Researcher: What surface does this 89-residue minibinder cover? Its target is a putative beta-lactamase-inhibitor-like, PepSY-like domain-containing protein from Flavobacterium.

Target sequence: MKTNFNLFTCLIAGLTFSLSANAQKTVITKTALPLKAQTFLKTHFTGQEPTYILEDKETFSKDYKVQFANNIEVEFDAKGNWEEVDGNHAEIPISIIPKNIVSYVKSNFANTIITKIDKGTWGYEVNLSNGLELEFNSKGNFIRIDK

Starting binder: SREKLIEVFAEKTYEKFKDRDYAKRKKARKLSQKLFERLLEKKDVDDDKFIKFLKTEEADKKLDKFAKHIDNGELEEAYKILEEMNAAA

Predicted starting complex, target first:
Amino acid sequence: MKTNFNLFTCLIAGLTFSLSANAQKTVITKTALPLKAQTFLKTHFTGQEPTYILEDKETFSKDYKVQFANNIEVEFDAKGNWEEVDGNHAEIPISIIPKNIVSYVKSNFANTIITKIDKGTWGYEVNLSNGLELEFNSKGNFIRIDK
Amino acid sequence: SREKLIEVFAEKTYEKFKDRDYAKRKKARKLSQKLFERLLEKKDVDDDKFIKFLKTEEADKKLDKFAKHIDNGELEEAYKILEEMNAAA
């Protein structure tokens, strides 16, 4: 009687709202990522397939967000340079992290894991399992504890 | 050098946003970096002159206005401040 139409209407409305609300956000395939981003995923997330990939267009930027089944997220800029790896409380792949940052954390914050890293041309921000956020310059040298 | 210019700009803008709540501070700093990277891609920028300018009181006042535009979501106005800073350098 009413449930099939309401369910179908809700799905259409949800799909339409999602597409309209994300007019600058589109679901894309892995091969539509910049090649540099594809290489990064192959290198550091070998054998893992994304659950979805979003292209996010803004007035002054374009970004890509890659979601994996284990809740790890990776963000790339328009050129395919990685900007963020978020483990969502899990440890992120150590191979992504500059070696001197890994060494600094092991030496000064024993019994922690690195759960998130942000990268920009200015340097790095690293989140630890103990709730701290550390900042490093582009050479991987420690600057401050920000949080 | 270009690396040093980016570092100096990042530290100057850190000072403008450090008193915000963490989430707001993080978003503002990311937007500032994106706008600055656009300036460096789209405009002819002399790194040494811009670094010297960033250390002036005039630059500090312009960065106050820049930070207010970022806080208000006025990204085109914020970008125009960066263009003014480049012209003044």

Modeller: It covers strands rich in charge, including the target's acidic D118, E125, E133, E135 and D146 and basic R144. Target loops add two aromatic rings, F60 and W122. The binder meets this surface mainly through helices 1 and 2. Every structure and binding verdict here is computed rather than measured.

Researcher: Take Y22K and Q33D in helix 2, with E76D in helix 5. Y22 hydrogen-bonds to target E133 and rests against target K147, Q33 lies on target G120 and W122, and E76 grazes target F60. Is the variant beneficial, detrimental or neutral?

Modeller: Detrimental, by prediction. K22 forms a salt bridge with target E133, D33 hydrogen-bonds to target T121, and D76 meets target F60. But the binder shifts, and its E11 and Y14 lose target R144, which may outweigh those gains. The starting design remains the running best.

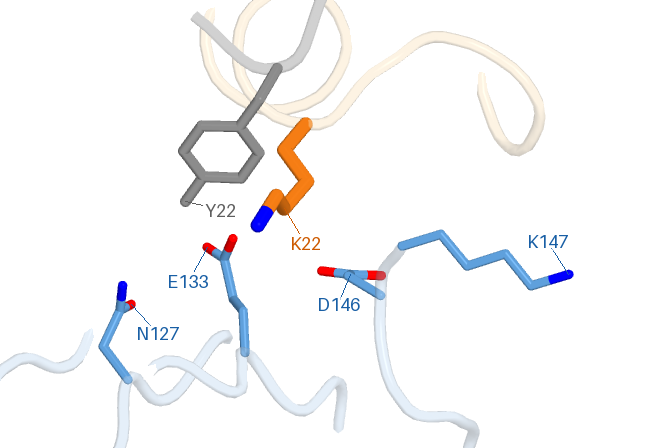
Y22K, with the old side chain gray, the new one orange, and target N127, E133, D146 and K147 blue. The close-ups each come from a single predicted structure, whose polar contacts are dashed; some don't hold up in repeat predictions, and the text doesn't count them.

Researcher: Which way does affinity move with I6P, R25S and K26F? I6, in helix 1, sits against target T121 and W122. In helix 2, R25 holds target D146, and K26 bridges target D118, E125 and E133.

Modeller: Sharply downward, in the model. P6 only brushes the target, S25 has no stable partner, and F26 lies against target D118 and W122 in a shifted pose. Removing two positive charges from an acidic patch probably hurts, though proline may also disturb its helix.

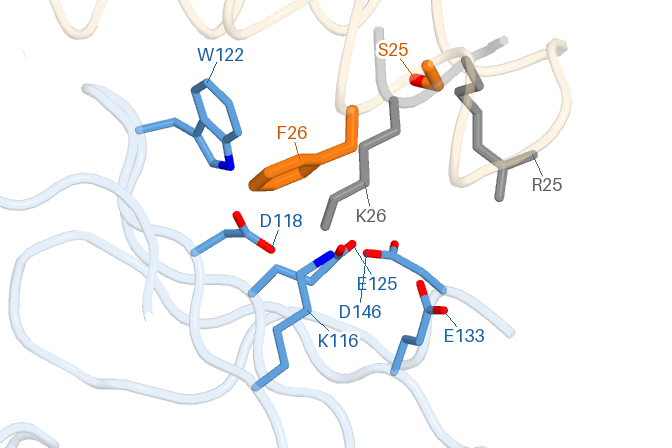
K26F and R25S, shown with target D118, W122, E125, E133 and D146.

Researcher: What would you expect from Y22I alone, replacing the ring that lies against target E133 and K147?

Modeller: Probably weaker binding. I22 retains target K147 but loses target E133, while binder R25 and K26 each give up an interaction. Tyrosine's reach and hydroxyl seem to support this polar network in a way isoleucine cannot.

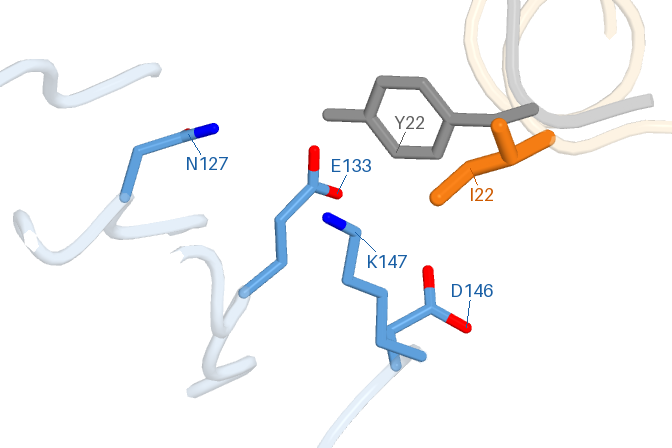
Y22I, shown with target N127, E133, D146 and K147.

Researcher: Do E11K, Q33M and L35K make it bind better? E11 in helix 1 pairs with target R144, Q33 covers target G120 and W122, and L35 in helix 2 touches target F60.

Modeller: No, it is predicted to bind far worse. M33 still meets target W122, but K11 hardly reaches target R144 and K35 has no lasting contact. Reversing a paired charge and putting lysine in a hydrophobic contact are both plausible costs.

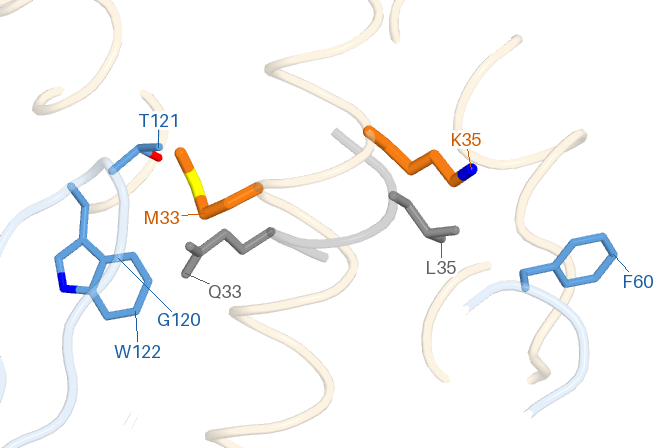
Q33M and L35K, shown with target F60, G120, T121 and W122.

Researcher: After Y22F, Q33M and K34M, does it bind more or less avidly? Y22 offers its hydroxyl to target E133, Q33 lies by target W122, and K34 in helix 2 bridges target D63 and E83.

Modeller: Less avidly, the prediction suggests. F22 touches target E133 without the hydrogen bond, M33 rests on target W122, and M34 settles against target F60 and S61. Nonpolar contact apparently fails to repay the lost polar bonds, though no single change can be blamed.

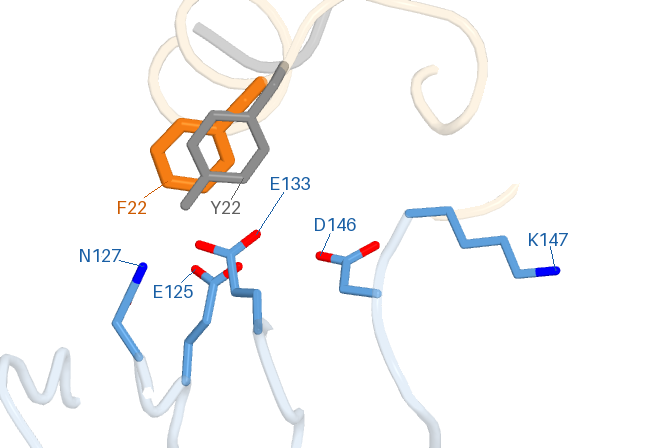
Y22F, shown with target E125, N127, E133, D146 and K147.

Researcher: Do E3Y, E11Y and R38I leave affinity intact? E3 in helix 1 skims target S138 and K139, E11 pairs with target R144, and R38 in helix 2 leans on target F60.

Modeller: No, predicted affinity drops steeply. None of the new side chains makes more than a glancing contact, and binder R25 leaves target D146. New salt bridges form elsewhere, but they seem a poor substitute for the original pairings and packing.

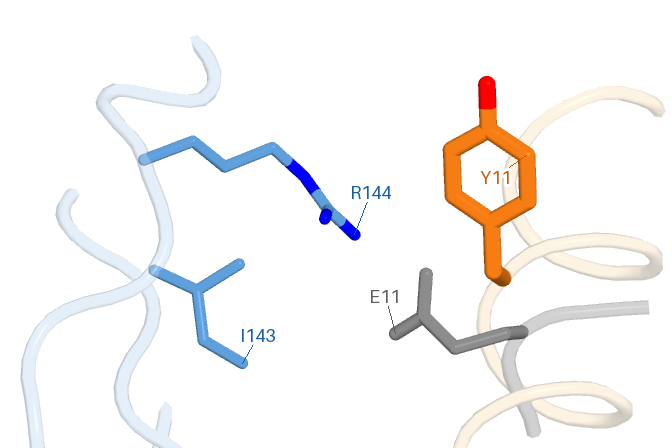
E11Y, shown with target I143 and R144.

Researcher: How would you label K26Q, R38A and E76L: beneficial, detrimental or neutral? K26 sits among target D118, E125 and E133, while R38 rests on target F60 and E76 just reaches it.

Modeller: Detrimental, as modelled. Q26 hydrogen-bonds to target E125, and L76 lies against target F60 as A38 largely withdraws. Glutamine can donate hydrogen bonds but cannot offset the clustered negative charge, which may account for part of the loss.

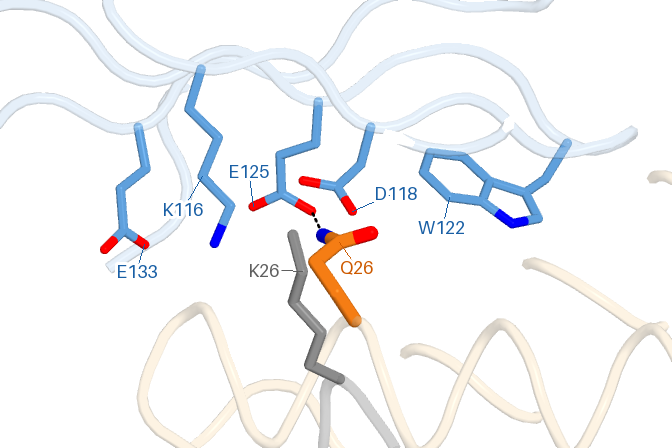
K26Q, shown with target K116, D118, W122, E125 and E133.

Researcher: Where does affinity go with K34Y alone, replacing the lysine paired with target D63 and E83?

Modeller: A long way down, by prediction. Y34 merely grazes target F60, and the binder moves, rearranging helix 1 around target W122. The lysine's salt bridges probably help hold the whole binder in register.

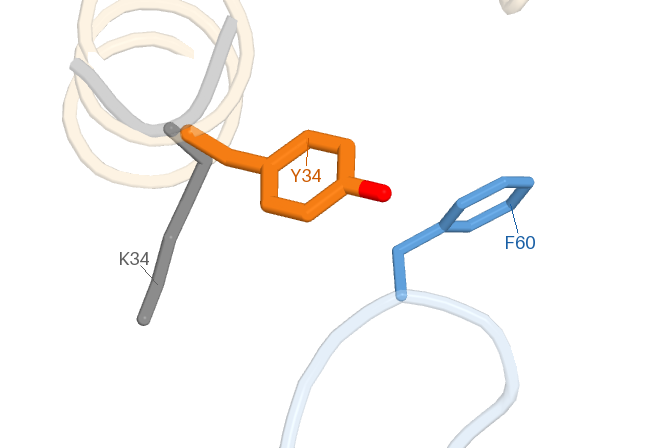
K34Y and target F60, with the old binder laid onto the new pose.

Researcher: What, if anything, should E3R do? The glutamate only skims target S138 and K139.

Modeller: Probably nothing; computed binding is about the same, so the change is not kept. R3 skims the same residues. Some helix 2 contacts rearrange, but this peripheral position seems to tolerate either charge.

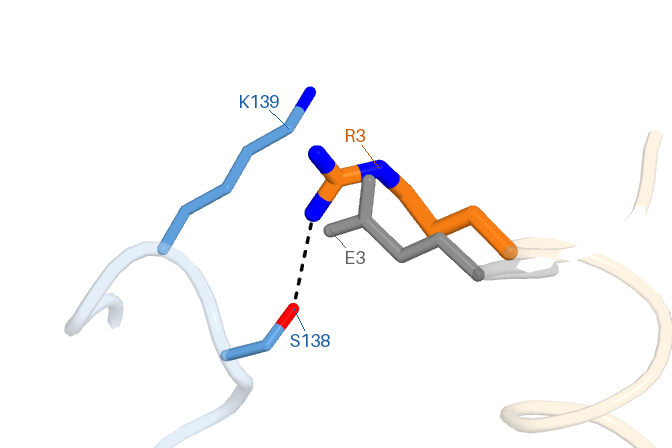
E3R, shown with target S138 and K139.

Researcher: Is binding better with R25N, Q33F and R38S? R25 grips both the backbone and side chain of target D146, Q33 meets target G120 and W122, and R38 meets target F60.

Modeller: No, it is expected to be much worse. F33 fits against target T121 and W122, but N25 and S38 find no stable partners. These shorter side chains probably cannot span the gaps the arginines crossed, although the phenylalanine's effect cannot be separated.

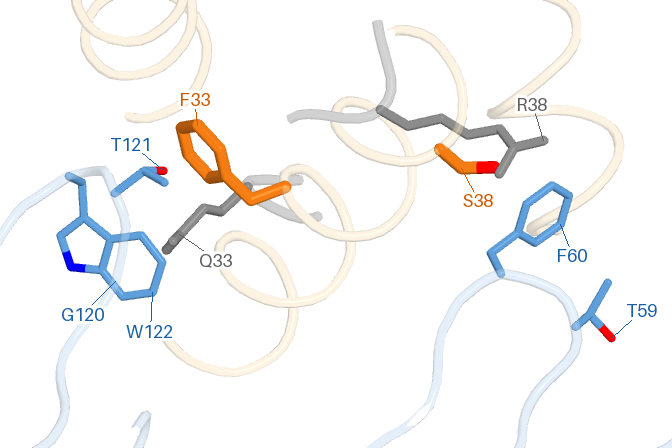
Q33F and R38S, shown with target F60, G120, T121 and W122.

Researcher: K27 in helix 2 has no lasting contact with the target. Is binding more or less avid after K27V?

Modeller: Less avid, in the prediction. V27 makes no stable contact either, yet the pose shifts and binder I6 loses target T121 and W122. Local contacts do not explain this; valine's low helix propensity is one possibility.

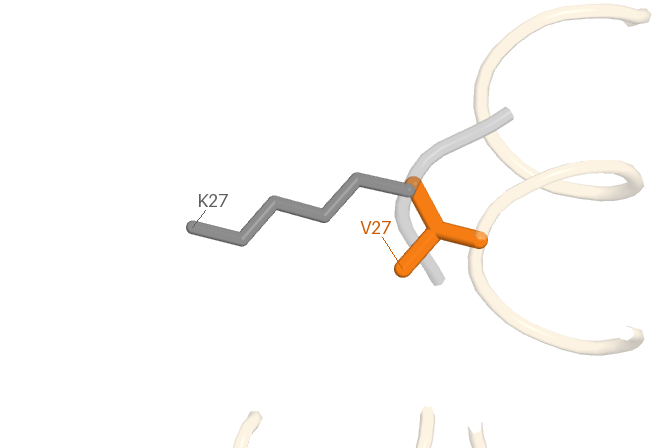
K27V, with no target residue close enough to be drawn.

Researcher: Does A10Y leave affinity intact? The alanine in helix 1 sits against target W122.

Modeller: Predicted affinity actually increases, and this variant becomes the running best. Y10 keeps the contact with target W122 and adds a hydrogen bond to target E125. The pose adjusts, and binder E7 hydrogen-bonds to target S138. Tyrosine probably suits this spot because its ring can meet the tryptophan while its hydroxyl reaches the acidic patch.

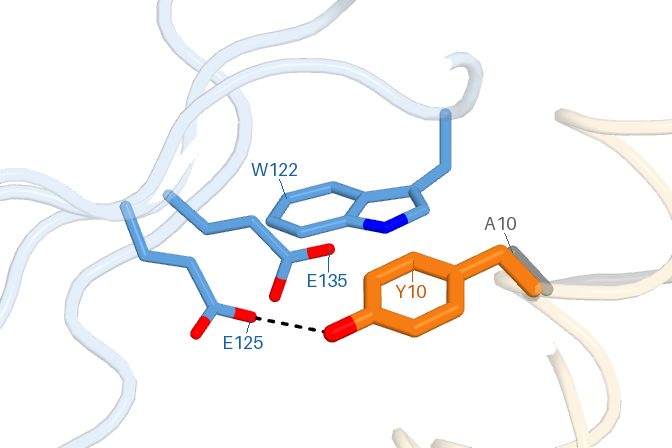
A10Y and target W122, E125 and E135, with the old binder laid onto the new pose.

Researcher: On top of A10Y, are K26Y, R29H and L31F in helix 2 beneficial, detrimental or neutral? K26 bridges target D118, E125 and E133, R29 bridges target E125 and E135, and L31 has no regular partner.

Modeller: Strongly detrimental, by prediction. Y26 rests on target D118, H29 disengages, and F31 meets target E58. The binder shifts and its Y10 loses the hydrogen bond. Tyrosine and a mostly neutral histidine probably leave the acidic patch short of countercharge.

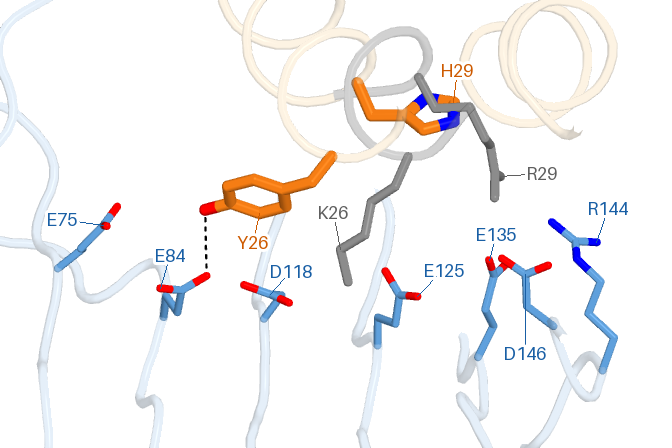
K26Y and R29H, shown with target residues including D118, E125, E135 and R144.

Researcher: Which direction does affinity take with just K26N, replacing that same bridge to target D118, E125 and E133?

Modeller: Downward from the running best, as computed. N26 hydrogen-bonds only to target D118, and the pose shifts, with binder Y10 trading target E125 for target E135. This isolated change suggests that lysine's charge and length matter, consistent with the variants carrying phenylalanine, glutamine or tyrosine here.

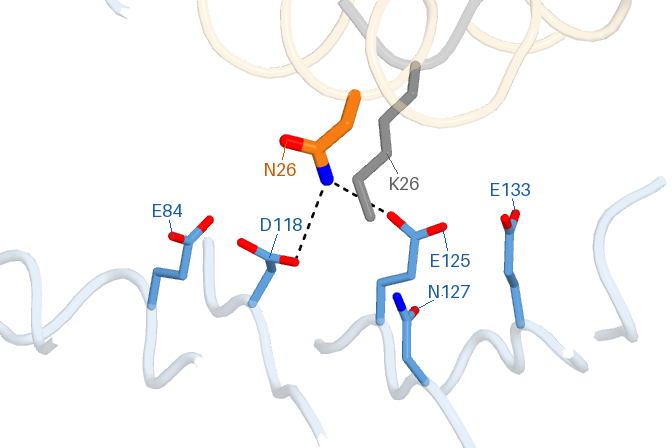
K26N, shown with target E84, D118, E125, N127 and E133.

Researcher: What would you expect of E3T, L35Y and L75Y? In the running best, E3 bonds to target S138 and K139, L35 touches target F60, and L75 in helix 5 has no stable contact.

Modeller: Stronger binding is predicted, so all three join A10Y in the running best. T3 only brushes target S138, Y35 lies against target F60, and Y75 stays unengaged. Binder E7 gains contacts with target W122 and the backbone of target S138. Aromatic packing or a better seated helix 1 could be responsible, but no variant separates these changes.

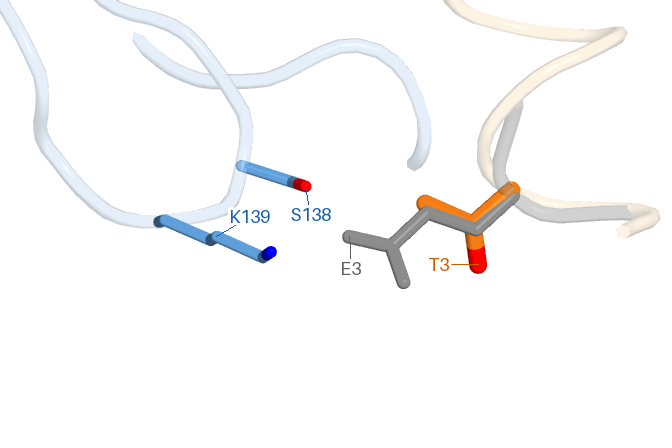
E3T, shown with target S138 and K139.

Researcher: Does adding T3A, Y14E and Y22Q improve binding? T3 grazes target S138, Y14 in helix 1 lies on target R144, and Y22 engages target E133 and K147.

Modeller: No, predicted binding is far worse. The binder cannot be placed reliably, so its new contacts are unknown. Losing both interface tyrosines is a plausible cause.

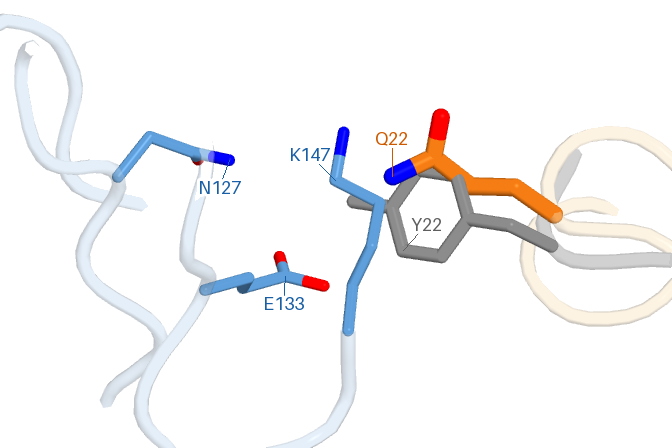
Y22Q and target N127, E133 and K147, with the variant laid onto the earlier design's pose.

Researcher: Which design comes out best overall?

Modeller: The one carrying E3T, A10Y, L35Y and L75Y. It is predicted to bind better than the start, with a confidently modelled interface.

Its sequence: SRTKLIEVFYEKTYEKFKDRDYAKRKKARKLSQKYFERLLEKKDVDDDKFIKFLKTEEADKKLDKFAKHIDNGEYEEAYKILEEMNAAA

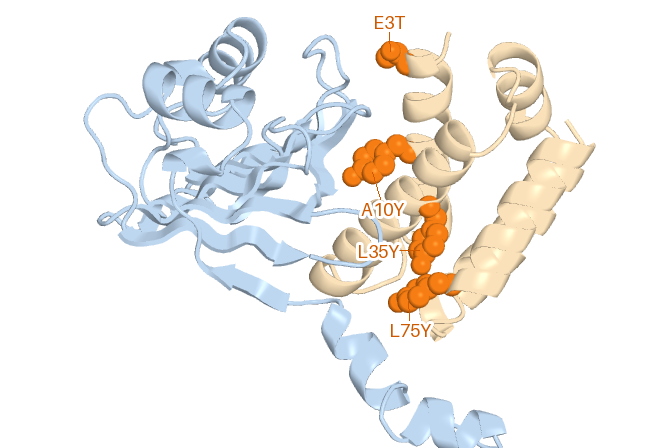
The whole final complex, with the target pale blue, the binder pale orange and the side chains that differ from the start as orange spheres.

Researcher: What does this target want from a binder?

Modeller: The predictions favor long, positive side chains on helix 2 facing the target's acids. The evidence is clearest for binder K26 and K34, since R25 and R29 change only alongside other residues. They also favor tyrosines that both pack and hydrogen-bond: Y10 at target W122 and E125, and Y22 at target E133 and K147.

With less certainty, they favor binder E11 and Y14 at target R144, I6 and Q33 at target W122, and bulky Y35 and R38 at target F60. They argue against neutralizing or shortening the basic residues that meet the target, or giving up polar bonds for packing alone. Even positions without a target contact need care, as K27V suggests.